# A nanobody on a bacterial 3-hydroxyacyl-ACP dehydratase, swap by swap

The target is 3-hydroxyacyl-[acyl-carrier-protein] dehydratase, a bacterial enzyme of fatty acid synthesis. The binder is a nanobody of 115 residues. Every structure and outcome below was computed, not measured, so experiments could tell a different story, and whether any of these designs really binds is unknown.

Target sequence: MSDITATLPHRFPFLFVDRVTESEPGKFARGYKNVSHNEWFFSGHFPNDPIMPGLLIAEAMAQMGAFAVSTSFGGGLLVSVKDLQFKASVKPGDRLDLSFEIISERGPFLTGKGVATVDGKLVARADEMLIFRQPK

Starting nanobody: QVQLQESGGGLVQAGGSLRLSCAVSGIEVDVYTMYWYRQAPGKQRELVAIIRSLGSTKYADSAKGRFTISRDNTKNTVYLQMDNLKPEDTAVYYCNAKFVDNEYWGQGTQVTVSS

Folding the sequences together gives this model.
């Protein structure tokens, strides 16, 4: 927790990583977001059927990428995503487990594979996420 | 239901080869980190090889140059090719899958290398 806001520029209501549990610089990072009943997006998505928006799951996977890199950077802008799939819904009370594995780091560009699971079961995957890393 | 099922073990002469398979269901072999471990009678279970989600591999010193971990994502299966086998490779070989807080083990397959 102490390193989350030192690494990511994101803040409430758009910070979607609560903890990093394992990382190897230049290779991967893993962690999670607790998805509580109090999340702001459930009131509108959807009032009688609360489901975490799929694109916010994708954002969470991309944010995990900041913890996988060899060298810290400032903000990251998601440029493109290949083969993004949503396999199951994420609901209030779930722990959203996140993994980002680096494919390449070249200049300001970072590419990696994003995965999200709940209770070990795949809820989302993105086979290639391209992120442009802004200077600090 | 997650299942890891090893096969391909057996009796082999020293210097021979075996290919172990781990058929996986309920999880994806290209999402989880996949491991081979072994345990000889009276000894602690030891790591043999790792294959990570993107395909990078690592080997224990005792396995380097002789063993190769690989996978077939379409069959959801992990392999351990074991060449130039020695009597000290005799053990039960286990397939293991780990992702964050989730970990699964197979039942193991016996490899016996005779002199």
């Amino acid at each position: 927790m102490s390193d989350i806001t030192a690494t990511l520029p994101h803040r409430f209501p758009f910070l979607f990583v609560d903890r990093v549990t394992e990382s190897e610089p230049g290779k991967f990072a893993r962690g999670y977001k607790n998805v509580s009943h109090n999340e702001w997006f459930f009131s509108g998505h959807f009032p009688n059927d609360p489901i975490m928006p799929g694109l916010l799951i994708a954002e969470a996977m991309a944010q995990m990428g900041a913890f996988a890199v060899s060298t810290s950077f400032g903000g990251g802008l998601l440029v493109s995503v290949k083969d993004l799939q949503f396999k199951a819904s994420v609901k209030p009370g779930d722990r959203l487990d996140l993994s980002f594995e680096i494919i390449s780091e070249r200049g300001p560009f970072l590419t990696g594979k994003g995965v999200a699971t709940v209770d070990g079961k795949l809820v989302a995957r993105a086979d290639e996420m391209l992120i442009f890393r802004q200077p600090k | 239901q997650v299942q890891l099922q090893e096969s391909g073990g057996g009796l082999v002469q020293a210097g021979g080869s075996l290919r172990l398979s781990c058929a996986v269901s309920g999880i994806e072999v290209d999402v989880y980190t996949m491991y081979w471990y072994r345990q000889a009678p009276g000894k602690q279970r030891e790591l043999v090889a790792i294959i990570r989600s993107l395909g990078s591999t690592k080997y224990a010193d005792s396995a380097k140059g002789r063993f190769t971990i690989s996978r077939d994502n379409t069959k959801n299966t992990v392999y351990l090719q074991m060449d130039n086998l020695k009597p000290e490779d005799t053990a039960v070989y286990y397939c293991n899958a780990k992702f964050v807080d989730n970990e699964y083990w197979g039942q193991g397959t016996q490899v016996t290398v005779s002199s």

Residues are numbered sequentially along each chain, not by an antibody scheme.

In the starting model, all three CDRs reach the target. In CDR1, D30 forms salt bridges with target K113 and R125 and a backbone hydrogen bond to K113. V31 lies against V115, the Y32 side chain hydrogen-bonds to the backbone of G120, and T33 hydrogen-bonds to R30. In CDR2, S53 hydrogen-bonds to E101 and K113, while L54 rests on E101, I103 and K113. In CDR3, F99 covers S99, V115 and T117, V100 sits on R30 and D97, D101 pairs with R95, and N102 hydrogen-bonds to the backbone of G120. This starting design was the first parent sequence.

## Step 1: Y32S, F99Q and V100H

The first step changed one CDR1 residue and two in CDR3. Y32 had bonded to the G120 backbone, F99 had covered S99, V115 and T117, and V100 had touched R30 and D97. The variant ranked far worse, and the parent sequence stayed as it was. The model gave no dependable placement, so there are no new contacts to read. One likely factor is the polar glutamine replacing an aromatic ring beside V115, but the three swaps cannot be separated.

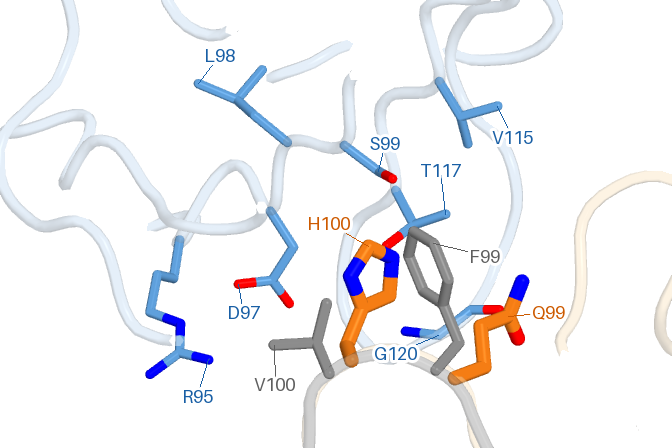
V100H and F99Q laid onto the earlier pose, with old side chains in gray, new ones in orange and target residues, including D97, V115 and T117, in blue. These views use one predicted model apiece and draw its polar contacts as dashes; the description keeps to bonds found in a majority of the models.

## Step 2: L54W and D101E

L54, in CDR2, had rested on target E101, I103 and K113; D101, in CDR3, had paired with R95. Both swaps kept the broad character of the original, one nonpolar and one acidic, but with larger side chains. The pair was predicted to be severely damaging and was dropped. The binding position became unreliable, perhaps because the added bulk was hard to fit, though which swap mattered more is unclear.

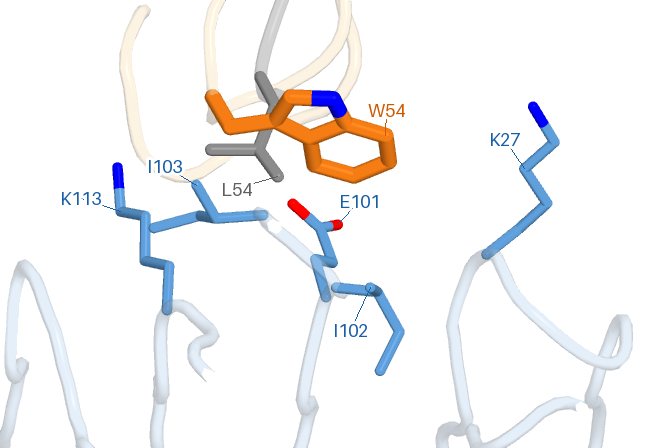
Close-up of L54W near target E101, I103 and K113.

## Step 3: G26N and R52N

G26, in CDR1, had no steady contact with the target, and R52, in CDR2, only grazed target F28 and E101. With both replaced by asparagine, the variant came out ahead in the prediction and became the new parent sequence. N26 made slight contact with K121, and N52 with E101. Elsewhere, V31 now also reached L122, and S53 gained a backbone hydrogen bond to K113. The new asparagines touch so little that their contacts don't explain the gain.

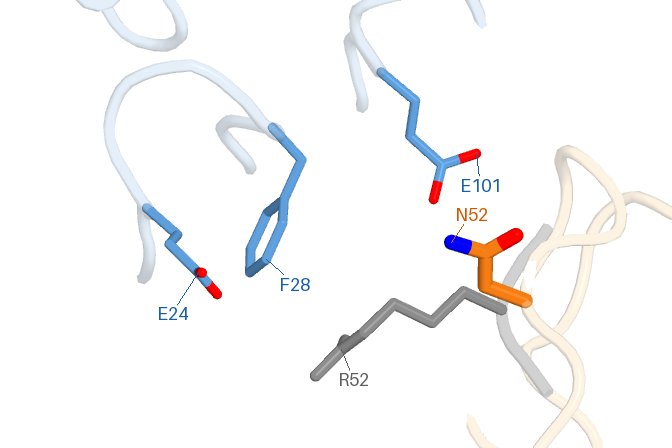
Close-up of R52N near target E24, F28 and E101.

## Step 4: L54D and F99G

This step returned to L54, still against E101, I103 and K113, and F99, still over S99, V115 and T117. One swap introduced a negative charge; the other removed a side chain altogether. Predicted affinity decreased sharply, and the parent sequence was kept. No trustworthy interface was left to examine. Both changes took nonpolar surface away, and an acid at 54 would also sit near E101, a likely source of repulsion.

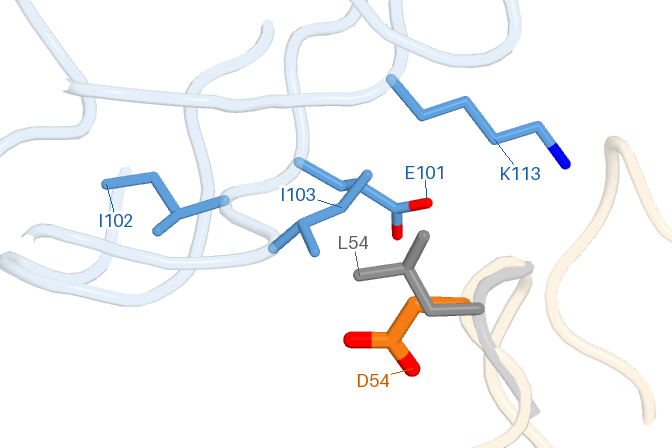
L54D laid onto the earlier pose, with target E101, I103 and K113 among the residues drawn.

## Step 5: D30T and L54Y

D30 had held a salt bridge with target R125 and a backbone hydrogen bond to K113, while L54 kept its place on E101, I103 and K113. Threonine and tyrosine replaced them. The modelled interface deteriorated badly, so neither swap was carried forward. The binder no longer settled in a clear position. Threonine has no charge to offer R125, which probably hurt, but the larger, more polar ring at 54 may have contributed as well.

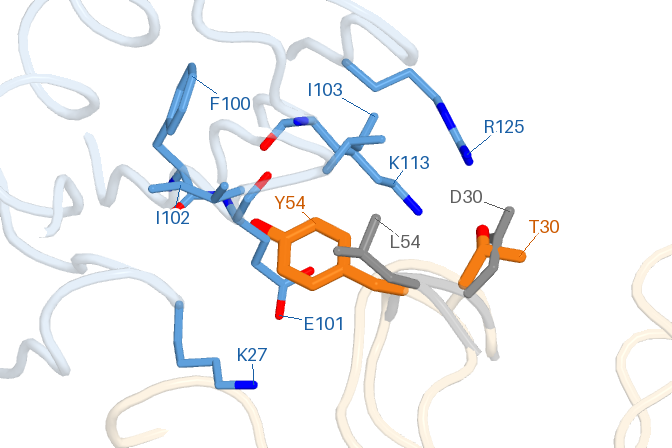
L54Y and D30T laid onto the earlier pose, with target E101, I103, K113 and R125 among the residues drawn.

## Step 6: D30S, T33S and S53Q

Here D30 again gave up its acid. T33 had touched target R30 only lightly, and S53 had hydrogen-bonded to E101 and K113, with a further backbone bond to K113. The triple variant fell far behind in the prediction, leaving the parent sequence unchanged. Its pose was too uncertain to show what replaced those contacts. Loss of the negative charge facing R125 is a plausible cause, though not an isolated one.

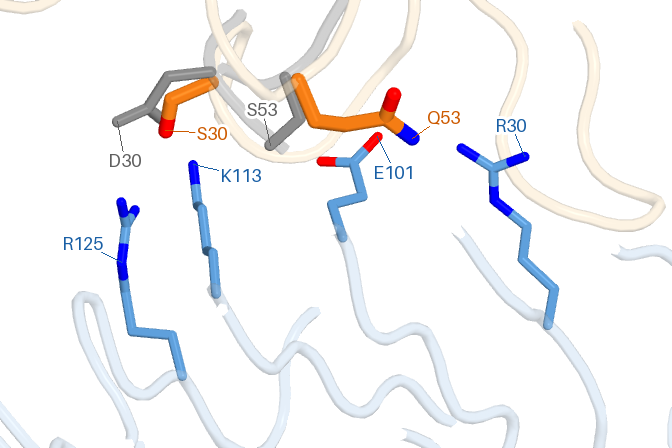
S53Q and D30S laid onto the earlier pose, with target R30, E101, K113 and R125.

## Step 7: D30V, F99A and V100A

Valine at 30 removed the charge that faced target R125. The two alanines trimmed CDR3, where F99 had covered S99, V115 and T117 and V100 had rested on D97. This combination too was predicted to be strongly damaging, and the parent sequence stood. The model could not place the binder with any certainty. Alanine is nonpolar but small, so lost contact area in CDR3 may have added to the lost charge.

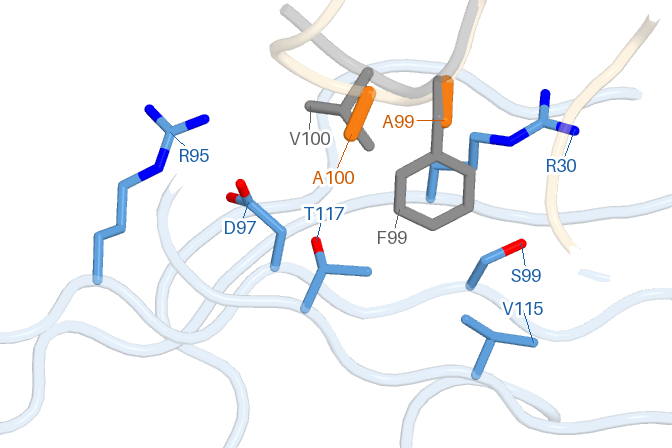
F99A and V100A laid onto the earlier pose, with target R30, D97, V115 and T117 among the residues drawn.

## Step 8: N26G, E28D and L54F

N26 had made only slight contact with target K121, E28 had lain against L122, and L54 had rested on E101, I103 and K113. The swaps restored glycine at 26, shortened the acid at 28 and put an aromatic ring at 54. The variant ranked far worse and was set aside. No reliable contacts emerged. The ring's greater size could be to blame, but this step alone cannot rule out the others.

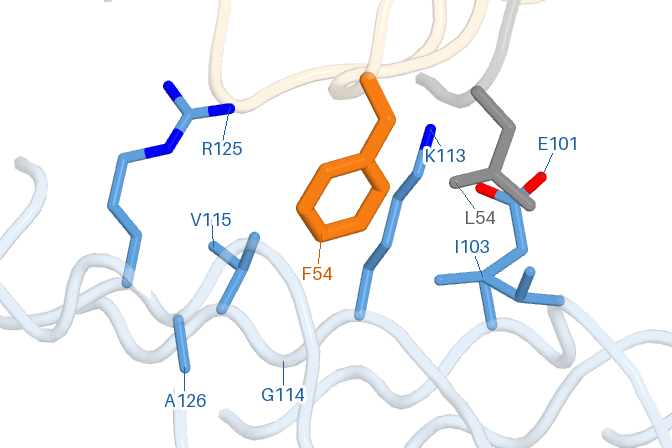
Close-up of L54F near target E101, I103, K113 and V115, among others.

## Step 9: S53K

This was a single swap. S53 had hydrogen-bonded to target E101 and K113 and made a backbone bond to K113. Lysine in its place was predicted to be severely damaging, and the parent sequence remained. The binding position was lost from view, but with nothing else altered, the result belongs to this residue. A long, positively charged side chain probably suits the space beside K113 poorly, even with E101 nearby.

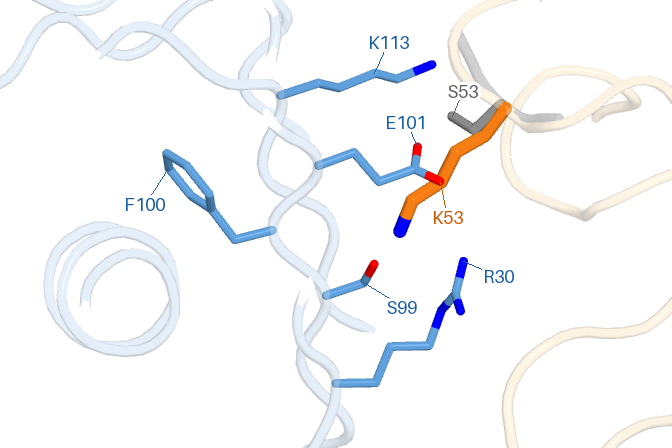
S53K laid onto the earlier pose, with target E101 and K113 among the residues drawn.

## Step 10: F99S, D101E and N102Q

All three swaps fell in CDR3. F99 had covered target S99, V115 and T117, D101 had paired with R95, and N102 had bonded to the G120 backbone while resting on that glycine. Predicted affinity dropped steeply, and nothing was carried forward. With no settled pose, the individual effects stay hidden. Small, polar serine is a weak substitute for phenylalanine against V115, which may be part of the reason.

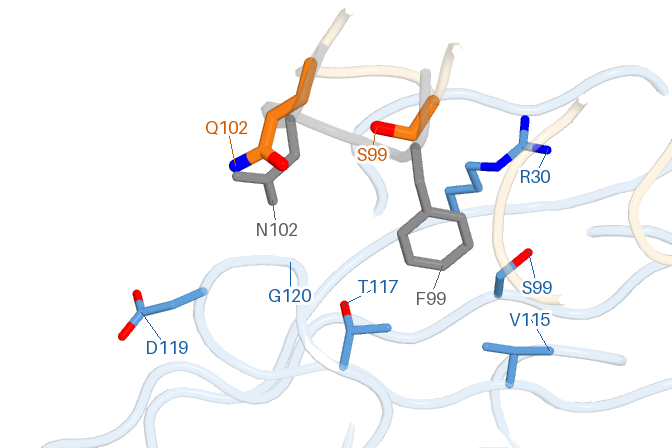
Close-up of F99S and N102Q near target V115, T117, D119 and G120, among others.

## Step 11: N26G

N26 was tested alone by returning it to glycine; the asparagine had only brushed target K121. The variant ranked about level with the parent sequence, which was retained. G26 made the same slight contact. The asparagine side chain therefore seems to have mattered little here, which suggests that most of the gain in step 3 came from R52N.

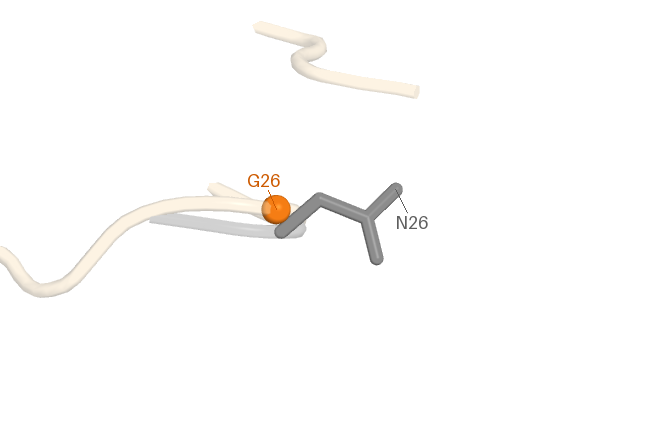
Close-up of N26G, with no target residue close enough to be drawn.

## Step 12: Y32H and F99Y

Y32 still bonded to the backbone of target G120, and F99 still covered S99, V115 and T117. Histidine and tyrosine kept a ring at each position but changed its polarity. The variant came out far behind in the prediction, so the parent sequence was unchanged. The model offered no firm interface. Tyrosine's hydroxyl may be unwelcome near V115, though Y32H could equally have done the harm.

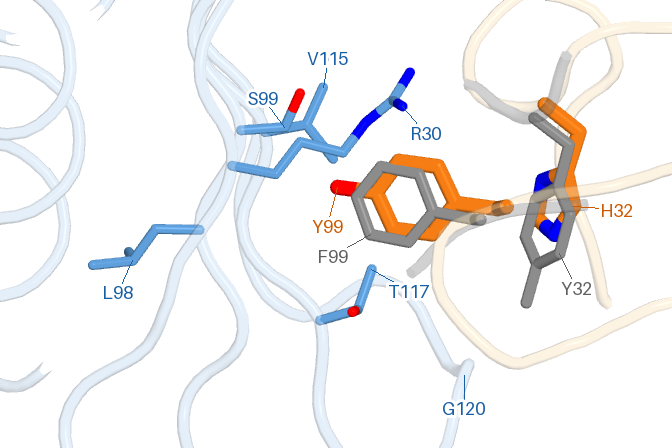
Close-up of F99Y and Y32H near target V115, T117 and G120, among others.

## Step 13: S53G, L54I and D101R

In CDR2, S53 had hydrogen-bonded to target E101 and K113, and L54 had rested on E101, I103 and K113. In CDR3, D101 had paired with R95, and arginine now reversed its charge. The modelled interface improved, and all three swaps entered the parent sequence. G53 made backbone hydrogen bonds to E101 and K113, and I54 stayed on I103 and K113. R101 lay close to R95, a like charge, but formed a salt bridge with D97, which may offset the repulsion. The gain belongs to the trio, not to any one swap.

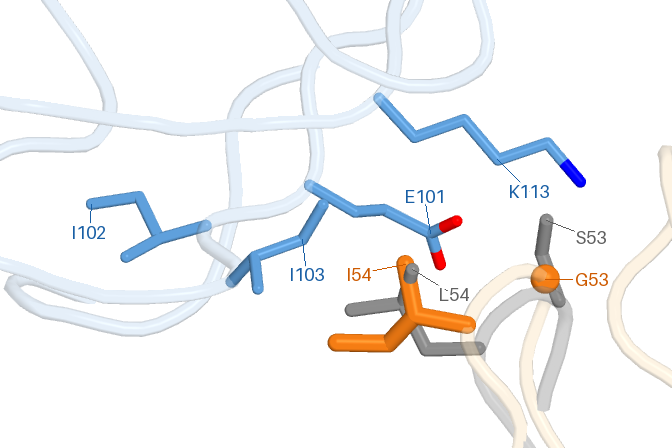
Close-up of L54I and S53G near target E101, I102, I103 and K113.

## Step 14: R101Y

R101 had rested against target R95 and paired with D97. Tyrosine replaced it, alone. The variant ranked worse, though a pose could still be modelled, and the parent sequence kept its arginine. Y101 lay against the target's T21, Y32 and R95. It gained neighbors but, being uncharged, could not keep the salt bridge with D97, the likeliest reason for the decline.

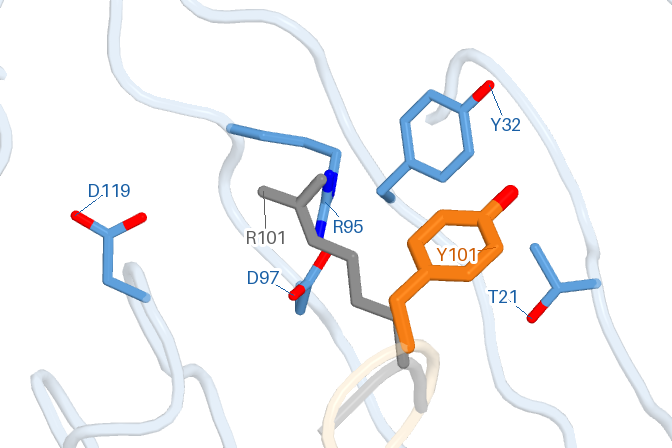
Close-up of R101Y near target T21, Y32, R95, D97 and D119.

## Step 15: F99L

By now F99 touched target D97 as well as S99, V115 and T117. Leucine, smaller and not aromatic, replaced it in another single swap. It was predicted to be advantageous and was carried forward. L99 lay against R30 instead, and N26 gained a backbone hydrogen bond to K121. The listed contacts at 99 are fewer, so they don't account for the improvement.

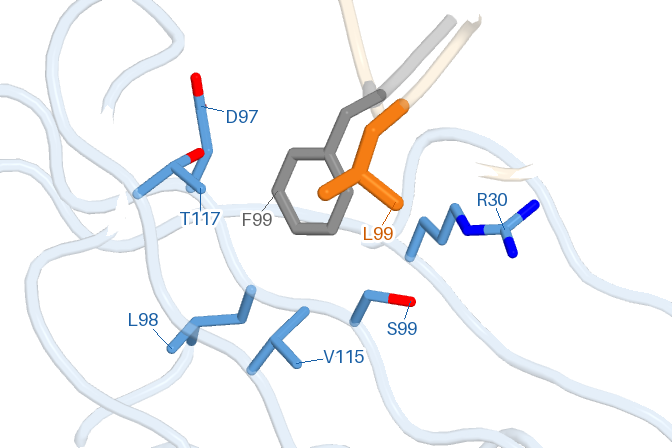
Close-up of F99L near target R30, D97, V115 and T117, among others.

## The final design

The last parent sequence is the overall best, ranked far better than the starting design in the prediction. It carries G26N, R52N, S53G, L54I, F99L and D101R.

Final nanobody: QVQLQESGGGLVQAGGSLRLSCAVSNIEVDVYTMYWYRQAPGKQRELVAIINGIGSTKYADSAKGRFTISRDNTKNTVYLQMDNLKPEDTAVYYCNAKLVRNEYWGQGTQVTVSS

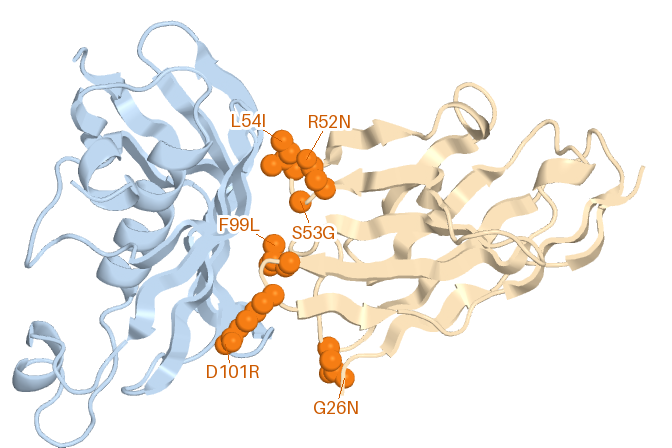
The whole final complex, with the target in pale blue, the binder in pale orange and the side chains that differ from the start as orange spheres.

## What this target wants from a binder

The predictions favor an acid at binder position 30, facing target K113 and R125. Threonine, serine and valine there all came in failed combinations, so the case is strong but not isolated. Position 53 favors something small: glycine was part of a successful trio, while lysine failed alone. Position 54, over I103 and K113, favors a compact aliphatic side chain, leucine or isoleucine; aspartate and the three aromatics failed, always alongside other swaps.

In CDR3, leucine at 99 did better than phenylalanine in a clean comparison, while polar or very small replacements appeared only in failed combinations. At 101, arginine beat tyrosine directly, and its link to D97 is the probable reason. The original aspartate could pair with R95, but glutamate failed in both combinations that included it. Y32 and N102, which both bond to the G120 backbone, and V100, on R30 and D97, are best left alone, since every variant that changed them fell far behind, though never through a single swap. Position 26 matters little, and asparagine at 52 looks better than arginine for reasons the contacts don't show.